Reading a nanobody interface with a mycobacterial protein

The target, a carboxymuconolactone decarboxylase family protein from Mycobacterium sp.: MARTPLGTISEYTRHGDNPTPPNLALSIGHPTALADANLALFGCLARGDVSARFRKLATLSVAAVLRNGYEWGHHAPTAAGVGISKKCVDAIRNGERGVLDDSDQLIVDYAAAVERQDVSDDLWRRISAELTVPQQVQLTTLSALYGFYSRIQVALQVDQDLGYDSEF

The starting binder, a 119-residue nanobody: EVQLVESGGGLVQPGGSLRLSCAASGFTVYDDEMSWVRQAPGKGLEWVSYIEKNSDTANYADSVKGRFTISRDNSKNTLYLQMNSLRAEDTASYYCARGFDWPFEYDVWGQGTLVTVSS

Computed backbone of the complex, before any changes:
């Protein structure tokens, strides 16, 4: 169903034989330099100042707002890696409040607001009280990037990777 | 040059144990998020374990919790995965990777080491 053939990415796979890059990363690889630039951007964010927990919360939140099954299928199964329980994952999926602790809920709310382009002054005051300026920018950039990738995935009809659920 | 090299895979019977090693060069393992990820033949990547930067805090996929332990030896700049009570479904190539989140947040990968669990 993909509208474009898979392209290439140079830095993802050492020696070219392991592991298989995800379809989304390959789809952007027209040309290879475009996929490489996107990998480098995420590498910068991963080595930045926002914790893996907050990055996962933001990613799940954006995927839930967009109801994006490709992103959800990749990111929900790894939430346990940063201590996000199944119950909390389900709460993010369904927009259920009162399940996450206040700090996690703030991150989820912020990332959703970034995607909806409706970050209020009150929400900003709460975020800026908790995060340093570098963290504020990095969390915002990451949240926007998952919306960016969702639009690419949907427009190009990128197929879900083998072994991953495609349903939100 | 940043590099990760896995070793310790092999053939083992169900219920057995293996210890995987991941030697890192070009960066300090303690200063970065590190993960073990596995891929069974014909399957997608499955995150196995994660250890936080600047901490001994670790987390595990439900499928391996209680059986696998991630650790590191900072003096050797090496990440480990102790795998106990192995099952047939643990058969996979195991990769250490710098980072945590799929698809774009793993930026350095090892070559993988094959673990085969069969009777």
């Amino acid at each position: 169903m993909a509208r474009t053939p898979l392209g290439t990415i140079s830095e993802y796979t050492r020696h070219g034989d392991n592991p298989t890059p995800p379809n989304l990363a390959l789809s952007i690889g027209h040309p290879t330099a475009l996929a490489d630039a996107n990998l480098a951007l995420f590498g910068c964010l991963a080595r930045g100042d926002v914790s893996a927990r907050f990055r996962k919360l933001a990613t799940l939140s954006v995927a839930a707002v967009l109801r994006n099954g490709y992103e959800w299928g990749h990111h929900a199964p790894t939430a346990a890696g940063v201590g996000i329980s199944k119950k909390c994952v389900d709460a993010i999926r369904n927009g259920e409040r009162g399940v996450l602790d206040d700090s996690d809920q703030l991150i989820v709310d912020y990332a959703a607001a970034v995607e909806r382009q409706d970050v209020s002054d009150d929400l900003w005051r709460r975020i800026s009280a908790e995060l340093t300026v570098p963290q504020q920018v990095q969390l915002t950039t990451l949240s926007a990037l998952y919306g960016f990738y969702s639009r690419i995935q949907v427009a190009l009809q990128v197929d879900q990777d083998l072994g991953y659920d495609s349903e939100f | 040059e940043v590099q990760l090299v896995e070793s310790g895979g092999g053939l083992v019977q169900p219920g057995g144990s293996l210890r995987l090693s991941c030697a890192a060069s070009g960066f300090t393992v303690y200063d970065d998020e590190m993960s073990w990820v596995r891929q069974a033949p014909g399957k997608g990547l499955e995150w196995v374990s994660y250890i936080e930067k600047n901490s001994d805090t670790a987390n595990y996929a439900d499928s391996v919790k209680g059986r696998f332990t991630i650790s590191r030896d900072n003096s050797k700049n090496t990440l480990y995965l102790q795998m106990n009570s192995l099952r047939a479904e643990d058969t996979a190539s195991y990769y250490c990777a710098r980072g945590f989140d799929w698809p774009f947040e793993y930026d350095v990968w090892g070559q993988g080491t094959l673990v085969t669990v069969s009777s």

On the target, the site combines a hydrophobic patch (Ala25, Leu39, Phe42, Tyr149), basic residues (Arg47, Arg55, Lys56), a helical stretch from His74 to Val82, and a loop carrying Pro19 and Pro22. The binder's CDR3 loop makes much of the contact, helped by CDR1, CDR2 and the framework. Numbering is sequential along each chain, not by an antibody scheme. Every structure and verdict here comes from computation rather than measurement. Substitutions are always in the binder, and the starting design is the first running best.

The first candidate combines p.Tyr50Trp and p.Phe100Gln. Binder Tyr50 rests on target Ala52, and Phe100 on target Lys56, Thr78, Gly81 and Val82. The result is likely a poorer binder than the running best, and is set aside. Trp50 adds target Val82, but Gln100 reaches only Ala52, suggesting that a polar amide cannot replace the ring's broad nonpolar contact.

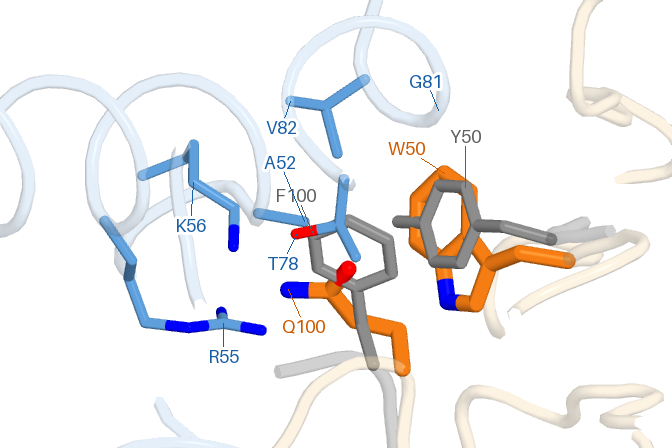
p.Phe100Gln and p.Tyr50Trp near target Ala52, Lys56, Thr78 and Val82, with old side chains gray, new ones orange and target residues blue. These views use one predicted model apiece and draw its polar contacts as dashes; the description keeps to bonds found in a majority of the models.

Next, p.Glu33Gln alters a salt bridge to target Arg55, and p.Phe100Ser replaces the same ring. In a word, the prediction is worse, and by a wide margin. Gln33 has no steady partner, Ser100 hydrogen-bonds to the backbone of target Gly43, and neighbouring binder residues lose Ala52, Thr78 and Gly81. That flank may have lost its anchor.

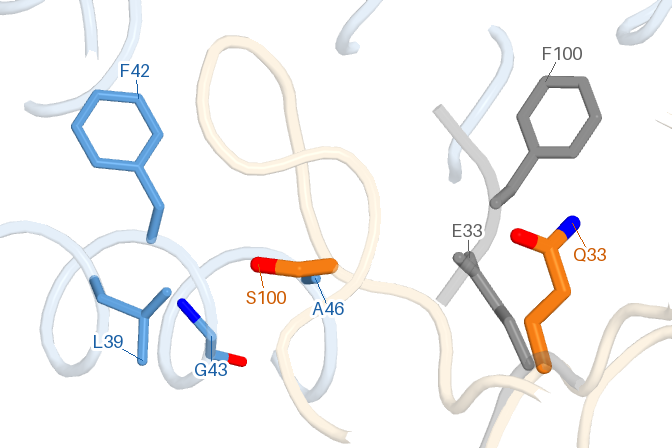
p.Phe100Ser and p.Glu33Gln, with the old binder laid onto the new pose, near target Leu39, Phe42, Gly43 and Ala46.

The third candidate carries p.Arg98Tyr, at a positive charge near target Arg47, and p.Tyr106Phe, at a residue without steady contact. With these in place, the binder appears to underperform the running best badly. No reliable placement emerges, so contacts cannot explain why. Removing an apparent repulsion does not guarantee a gain.

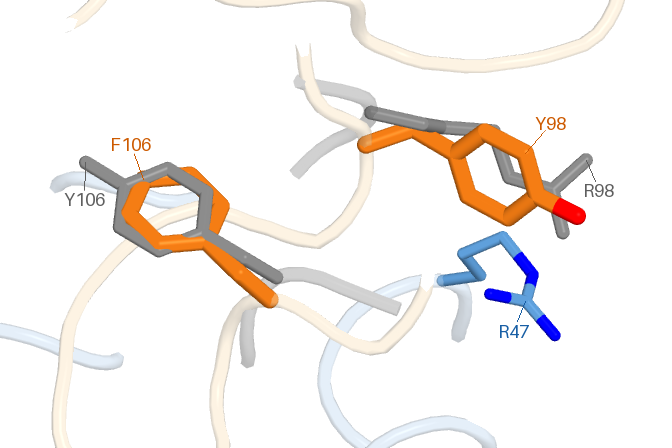
p.Tyr106Phe and p.Arg98Tyr, shown with target Arg47.

Now p.Asn59Met, p.Arg98Asp, p.Phe100Ser and p.Phe104Tyr come together. Binder Asn59 hydrogen-bonds to the backbone of target Gly81, Arg98 and Phe100 sit as before, and Phe104 occupies the hydrophobic patch. Relative to the running best, these are predicted to make a far poorer binder. The complex is again too uncertain to read, and no single substitution can be blamed.

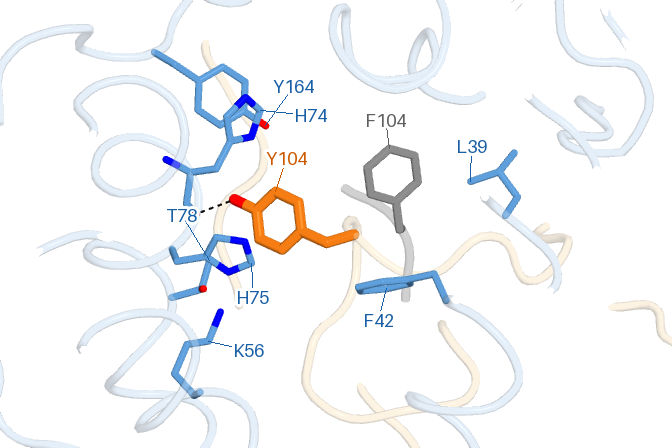
p.Phe104Tyr, shown with target Leu39, Phe42, His74 and His75.

The fifth candidate has p.Phe100Thr, p.Asp101Leu, p.Tyr106Asn and p.Asp107Gly. Beside the Phe100 ring, binder Asp101 engages target Lys56 and His75, Tyr106 is free, and Asp107 pairs with target Arg47. In terms of binding, the set is presumably inferior to the running best. Leu101 meets target Thr78, Thr100 and Gly107 only graze the surface, and Asn106 stays free. Losing a ring and two salt bridges is a plausible cause.

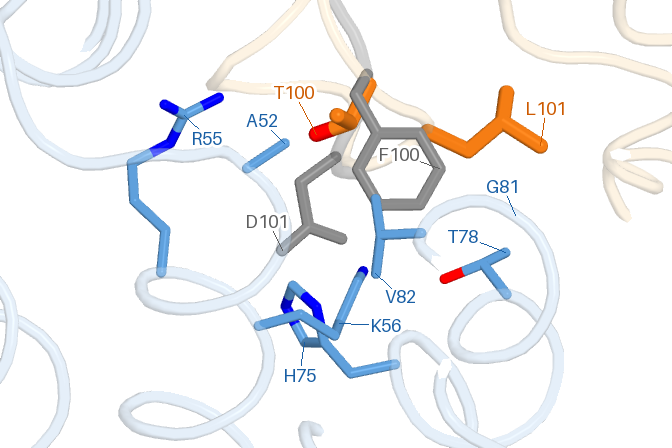
p.Phe100Thr and p.Asp101Leu near target Lys56, His75, Thr78 and Val82.

Then p.Glu33Gln, at the bridge to target Arg55, returns with p.Pro103Phe, at a proline lying against target Pro22. This binder is likely on par with the running best, which stays. Gln33 hydrogen-bonds to Arg55, and Phe103 spreads over target Ile9, Pro21, Pro22, Ala25 and Leu39, while binder Trp102 loses Pro22. Gains and losses may cancel, but the charge at 33 seems dispensable here.

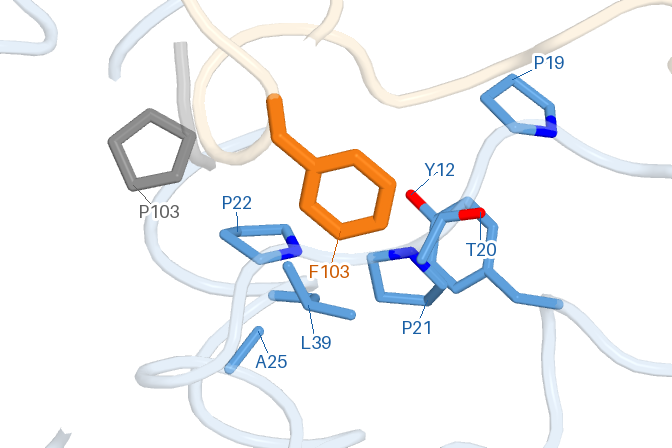
p.Pro103Phe near target Pro21, Pro22, Ala25 and Leu39.

The seventh candidate brings p.Lys53Asp, p.Trp102Tyr, p.Phe104Met and p.Glu105Gln. Binder Lys53 bonds to the backbone of target Gly48, Trp102 touches target Pro22, His74 and His75, Phe104 fills the patch, and Glu105 bridges to target Arg55. Summed up in a word, the forecast is worse. Tyr102 and Met104 keep substantial contact, but Asp53 finds no partner and Gln105 lacks the bridge. An acid cannot donate hydrogen bonds to a backbone carbonyl, which may contribute.

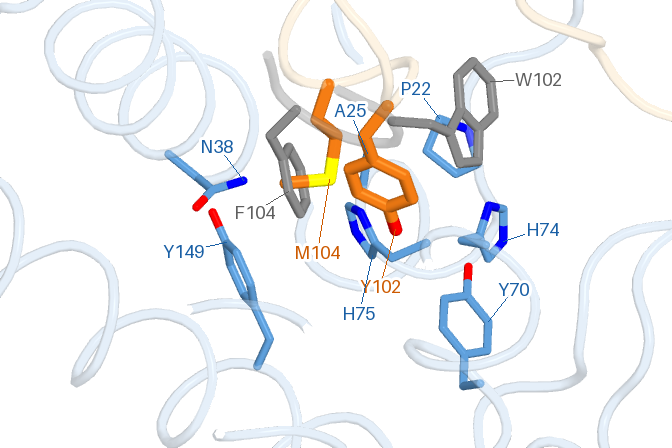
p.Trp102Tyr and p.Phe104Met near target Pro22, Ala25, His74 and Tyr149.

In the next, p.Glu33Asp, p.Tyr50Gln, p.Glu105Arg and p.Asp107Gly change three acids paired with target Arg55 or Arg47, plus the ring on target Ala52. The binder appears to fall far short of the running best. Asp33 keeps its bridge, but the other three hardly reach the target. Trading negative charge for positive probably suits this basic surface poorly.

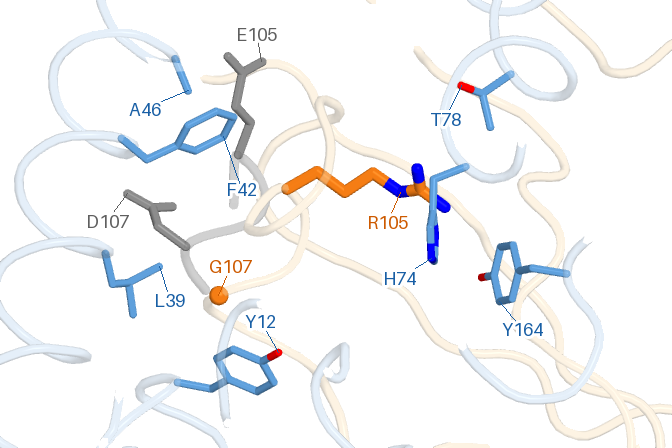
p.Glu105Arg and p.Asp107Gly near target Tyr12, Leu39, Phe42 and Tyr164.

The ninth candidate joins p.Lys53Arg, at the bond to target Gly48, p.Trp102Tyr, at the ring on target Pro22 and His74, and p.Tyr106Met, at a free position. Relative to the running best, these make a better predicted binder, and all three are carried forward. Arg53 bonds to the backbone of target Ala46, Arg47 and Gly48, despite Arg55 nearby. Tyr102 touches target Pro22, His74 and Tyr164, and Met106 brushes Leu39. Arginine's several hydrogen-bond donors may help, though its effect is not isolated.

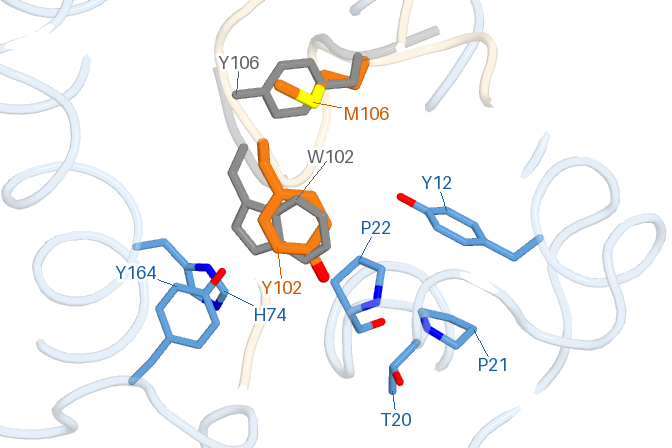
p.Trp102Tyr and p.Tyr106Met near target Tyr12, Pro22, His74 and Tyr164.

On that new base come p.Glu33Arg, p.Tyr102Lys, p.Pro103Leu and p.Asp107Ser. The binder's two acids pair with target Arg55 and Arg47, while Tyr102 and Pro103 share target Pro22 and His74. For binding, this set is presumably far inferior to the running best. The model cannot place it with confidence, so repulsion from the added positive charge is only a guess.

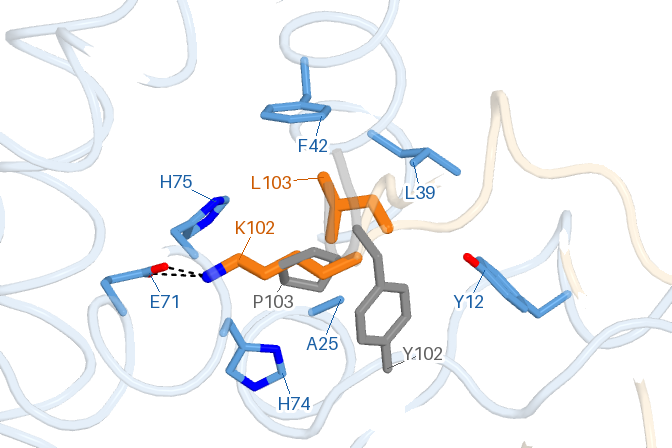
p.Tyr102Lys and p.Pro103Leu, shown with target Leu39, Phe42, His74 and His75.

The eleventh candidate pairs p.Pro103Arg, at that same proline, with p.Asp107Thr, at the acid touching target Leu39, Gly43 and Arg47. It is likely a poorer binder than the running best. Arg103 bridges to target Asp161 and adds hydrogen bonds, and Thr107 settles against target Glu11 through Thr13. These contacts do not obviously explain the decline, although the Arg47 bridge goes and binder Tyr102 leaves Pro22.

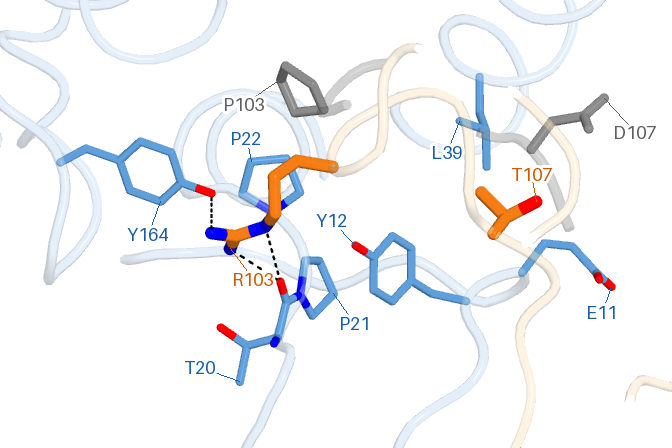
p.Pro103Arg and p.Asp107Thr near target Tyr12, Thr20, Pro22 and Tyr164.

Next, p.Asn59Gly removes a side chain bonded to target Gly81, and p.Glu105Gly one that touches target Ala46 and bridges to Arg55. The one-word prediction is better, and both join the running best. The glycines make little contact, but binder Asp101 leaves target Lys56 and His75 for Arg55 and Phe42, and Phe100 gains Ala52. Extra room or flexibility may let CDR3 reseat.

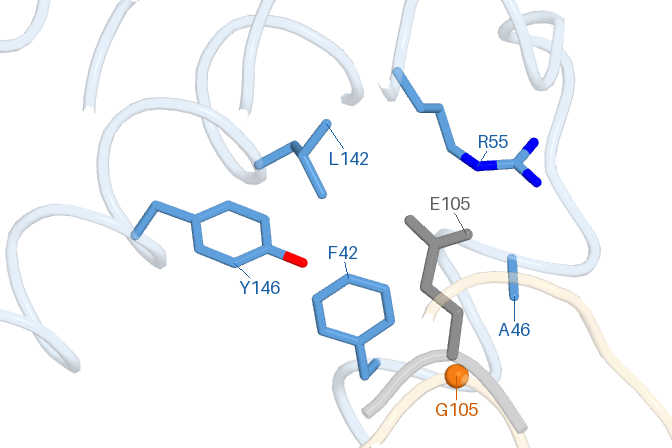
p.Glu105Gly near target Phe42, Ala46 and Arg55.

The thirteenth candidate has p.Arg53Lys, p.Gly59Asn and p.Gly105Gln. Binder Arg53 holds target Arg47 and Gly48, while the glycines skim target Gly81, Phe42 and Ala46. With these in place, the binder appears to trail the running best by a long way. Lys53 keeps the backbone bonds but no longer lies against Arg47, and Asn59 regains Gly81. Gln105 bonds to target Arg55 and Tyr146, and binder Asp101 returns to Lys56. A side chain at 105 may compete with Asp101 for Arg55.

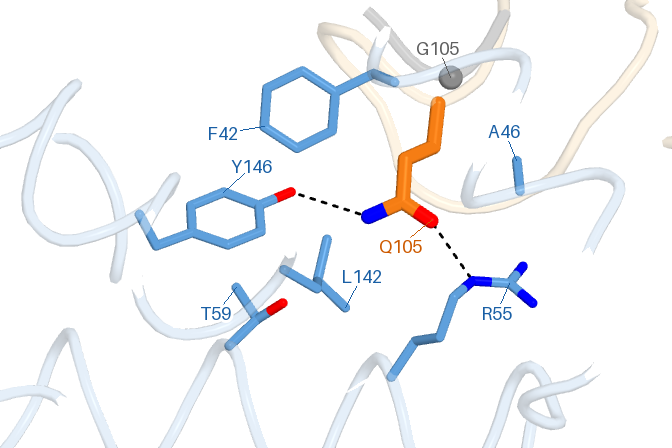
p.Gly105Gln near target Phe42, Ala46, Arg55 and Tyr146.

Then p.Met106Phe and p.Asp107Gly alter two residues beside target Leu39, the second also bridging to Arg47. Relative to the running best, the pair is expected to weaken binding. Phe106 makes a backbone bond to target Tyr12, Gly107 has only faint contacts, and binder Asp32 takes up Arg47. Binder Asp101 loses Arg55 and Tyr102 loses His74, so the cost may lie in disturbing the loop.

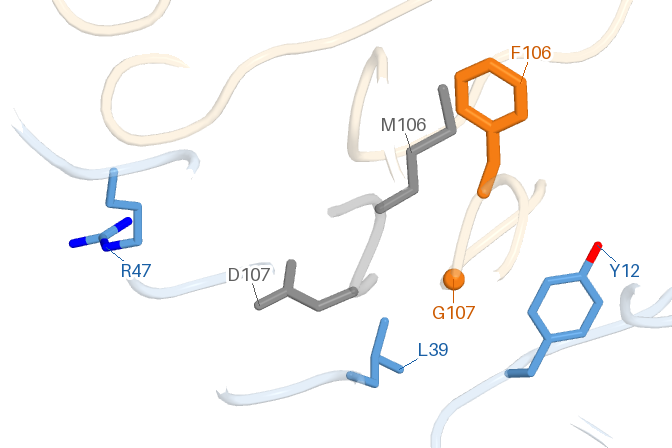
p.Asp107Gly and p.Met106Phe near target Tyr12, Leu39 and Arg47.

The fifteenth candidate combines p.Arg53Lys, p.Asp101Ala, p.Tyr102Ile and p.Phe104Ser. The old residues hold, respectively, target Arg47 and Gly48, Phe42 and Arg55, Pro22 and His74, and the hydrophobic patch. In binding terms, it is presumably much inferior to the running best. Lys53 retains only Gly48, Ala101 meets Thr78, Ile102 meets His75, and Ser104 reaches just Pro22. Vacating the patch and losing the salt bridge probably both hurt.

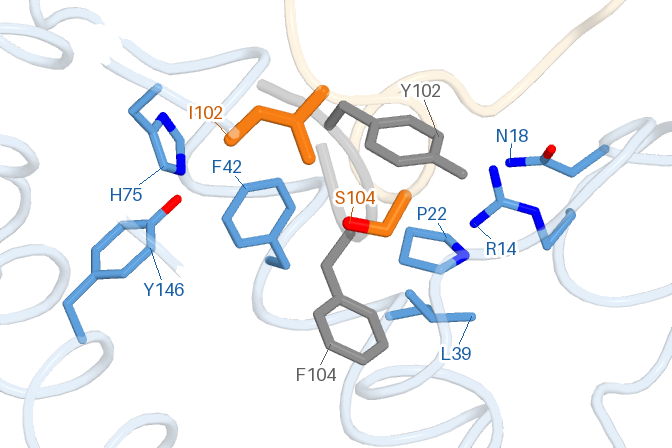
p.Phe104Ser and p.Tyr102Ile near target Pro22, Leu39, Phe42 and His75.

Now p.Asp32Gly, p.Phe100Met and p.Asp101Thr change a light contact with target Arg47, the ring over target Ala52, Lys56, Thr78 and Val82, and the Arg55 bridge. This is likely a far poorer binder than the running best. Gly32 is out of contact, Met100 just grazes Val82, and Thr101 keeps only Phe42. Even a hydrophobic chain seems unable to stand in for the flat ring.

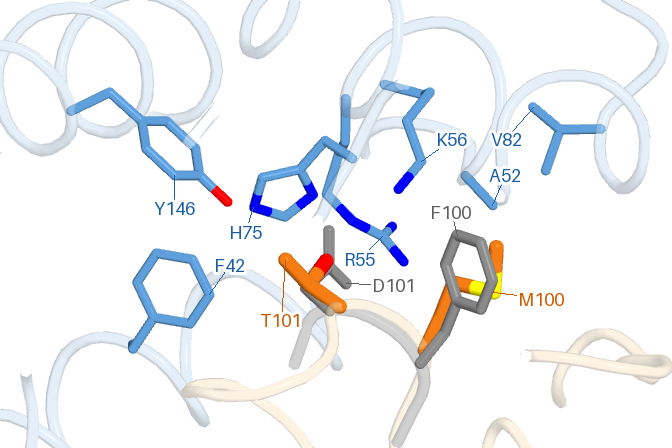
p.Phe100Met and p.Asp101Thr near target Phe42, Arg55, Lys56 and Val82.

The seventeenth candidate rewrites the CDR3 contacts just described with p.Phe100Asn, p.Asp101Tyr, p.Tyr102Thr and p.Phe104Leu. The predicted verdict is worse, markedly so. The binder shifts on the target and positions 100 to 102 nearly disengage, probably accounting for the decline. Leu104 still occupies the patch, touching target Leu24, Ala25, Asn38, Phe42 and Tyr149.

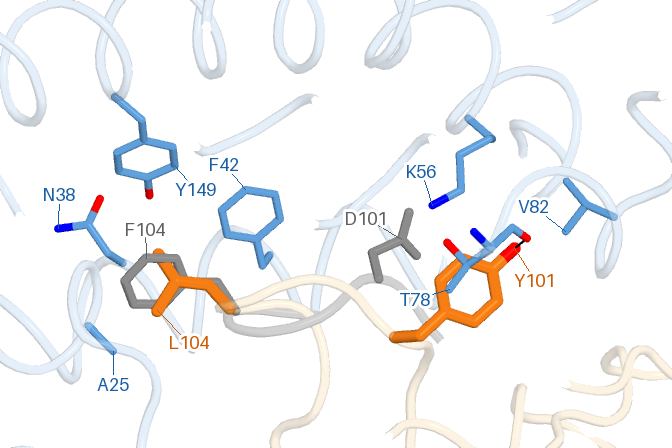
p.Phe104Leu and p.Asp101Tyr near target Ala25, Phe42, Thr78 and Tyr149.

Another candidate carries p.Val29Phe, p.Tyr50Asn, p.Asn54Tyr and p.Phe104Leu. Binder Val29 and Asn54 have no steady contact, Tyr50 lies on target Ala52 and Val82, and Phe104 fills the patch. With these in place, the binder appears to outbind the running best, and all four are kept. Phe29 and Tyr54 remain out of contact, Asn50 bonds to the backbone of target Gly81, and Leu104 touches target Leu24, Ala25, Phe42 and Tyr149. Binder Asp32 and Asp62 gain bridges to target Arg47 and Lys86. These polar links may explain the gain, but no substitution earns sole credit.

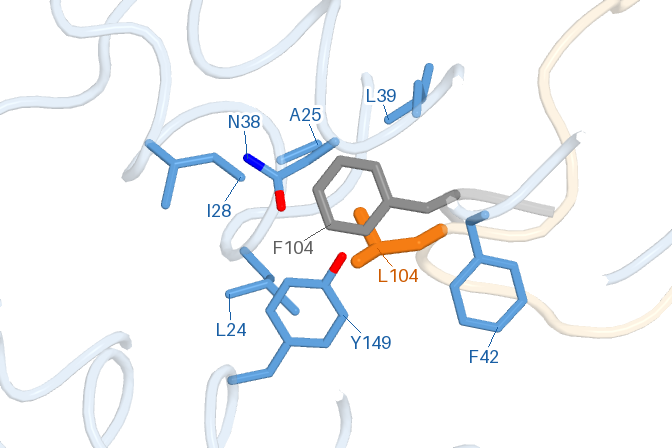
p.Phe104Leu near target Leu24, Ala25, Phe42 and Tyr149.

That candidate is the overall best, predicted to be far better than the start, with a confidently modelled interface. Its sequence is: EVQLVESGGGLVQPGGSLRLSCAASGFTFYDDEMSWVRQAPGKGLEWVSNIERYSDTAGYADSVKGRFTISRDNSKNTLYLQMNSLRAEDTASYYCARGFDYPLGMDVWGQGTLVTVSS

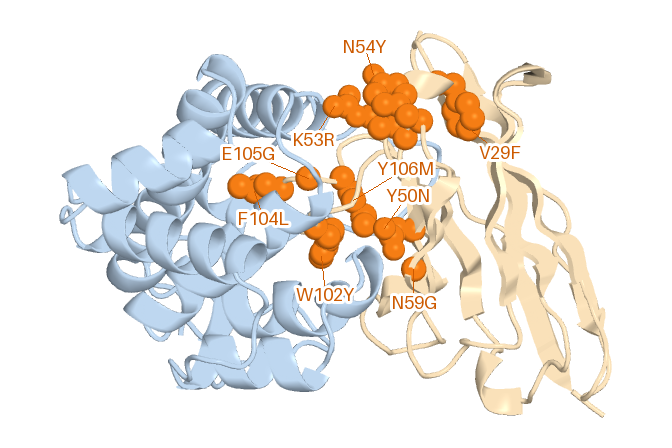
The whole final complex, with the target pale blue, the binder pale orange and side chains that differ from the start as orange spheres.

The predictions favor a binder whose CDR3 carries the interface: phenylalanine at 100 against target Lys56, Thr78 and Val82, aspartate at 101 facing Arg55, an aromatic at 102 over Pro22 and His74, and leucine or phenylalanine at 104 in the hydrophobic patch. Glycine at 105 seems to leave useful room. Around this core they favor Arg53 and Asn50 as donors to the target backbone, acids at 32, 33 and 62 facing basic residues, and framework Leu45, Trp47 and Trp109 covering nonpolar surface.

They disfavor replacing binder Phe100, putting serine at 104, and turning acids near target Arg55 into bases. Every candidate that changes binder Arg98 or Asp107 also fares worse, although the final model lacks the Asp107 salt bridge. Because substitutions always arrive in groups, these preferences are inferences from combinations.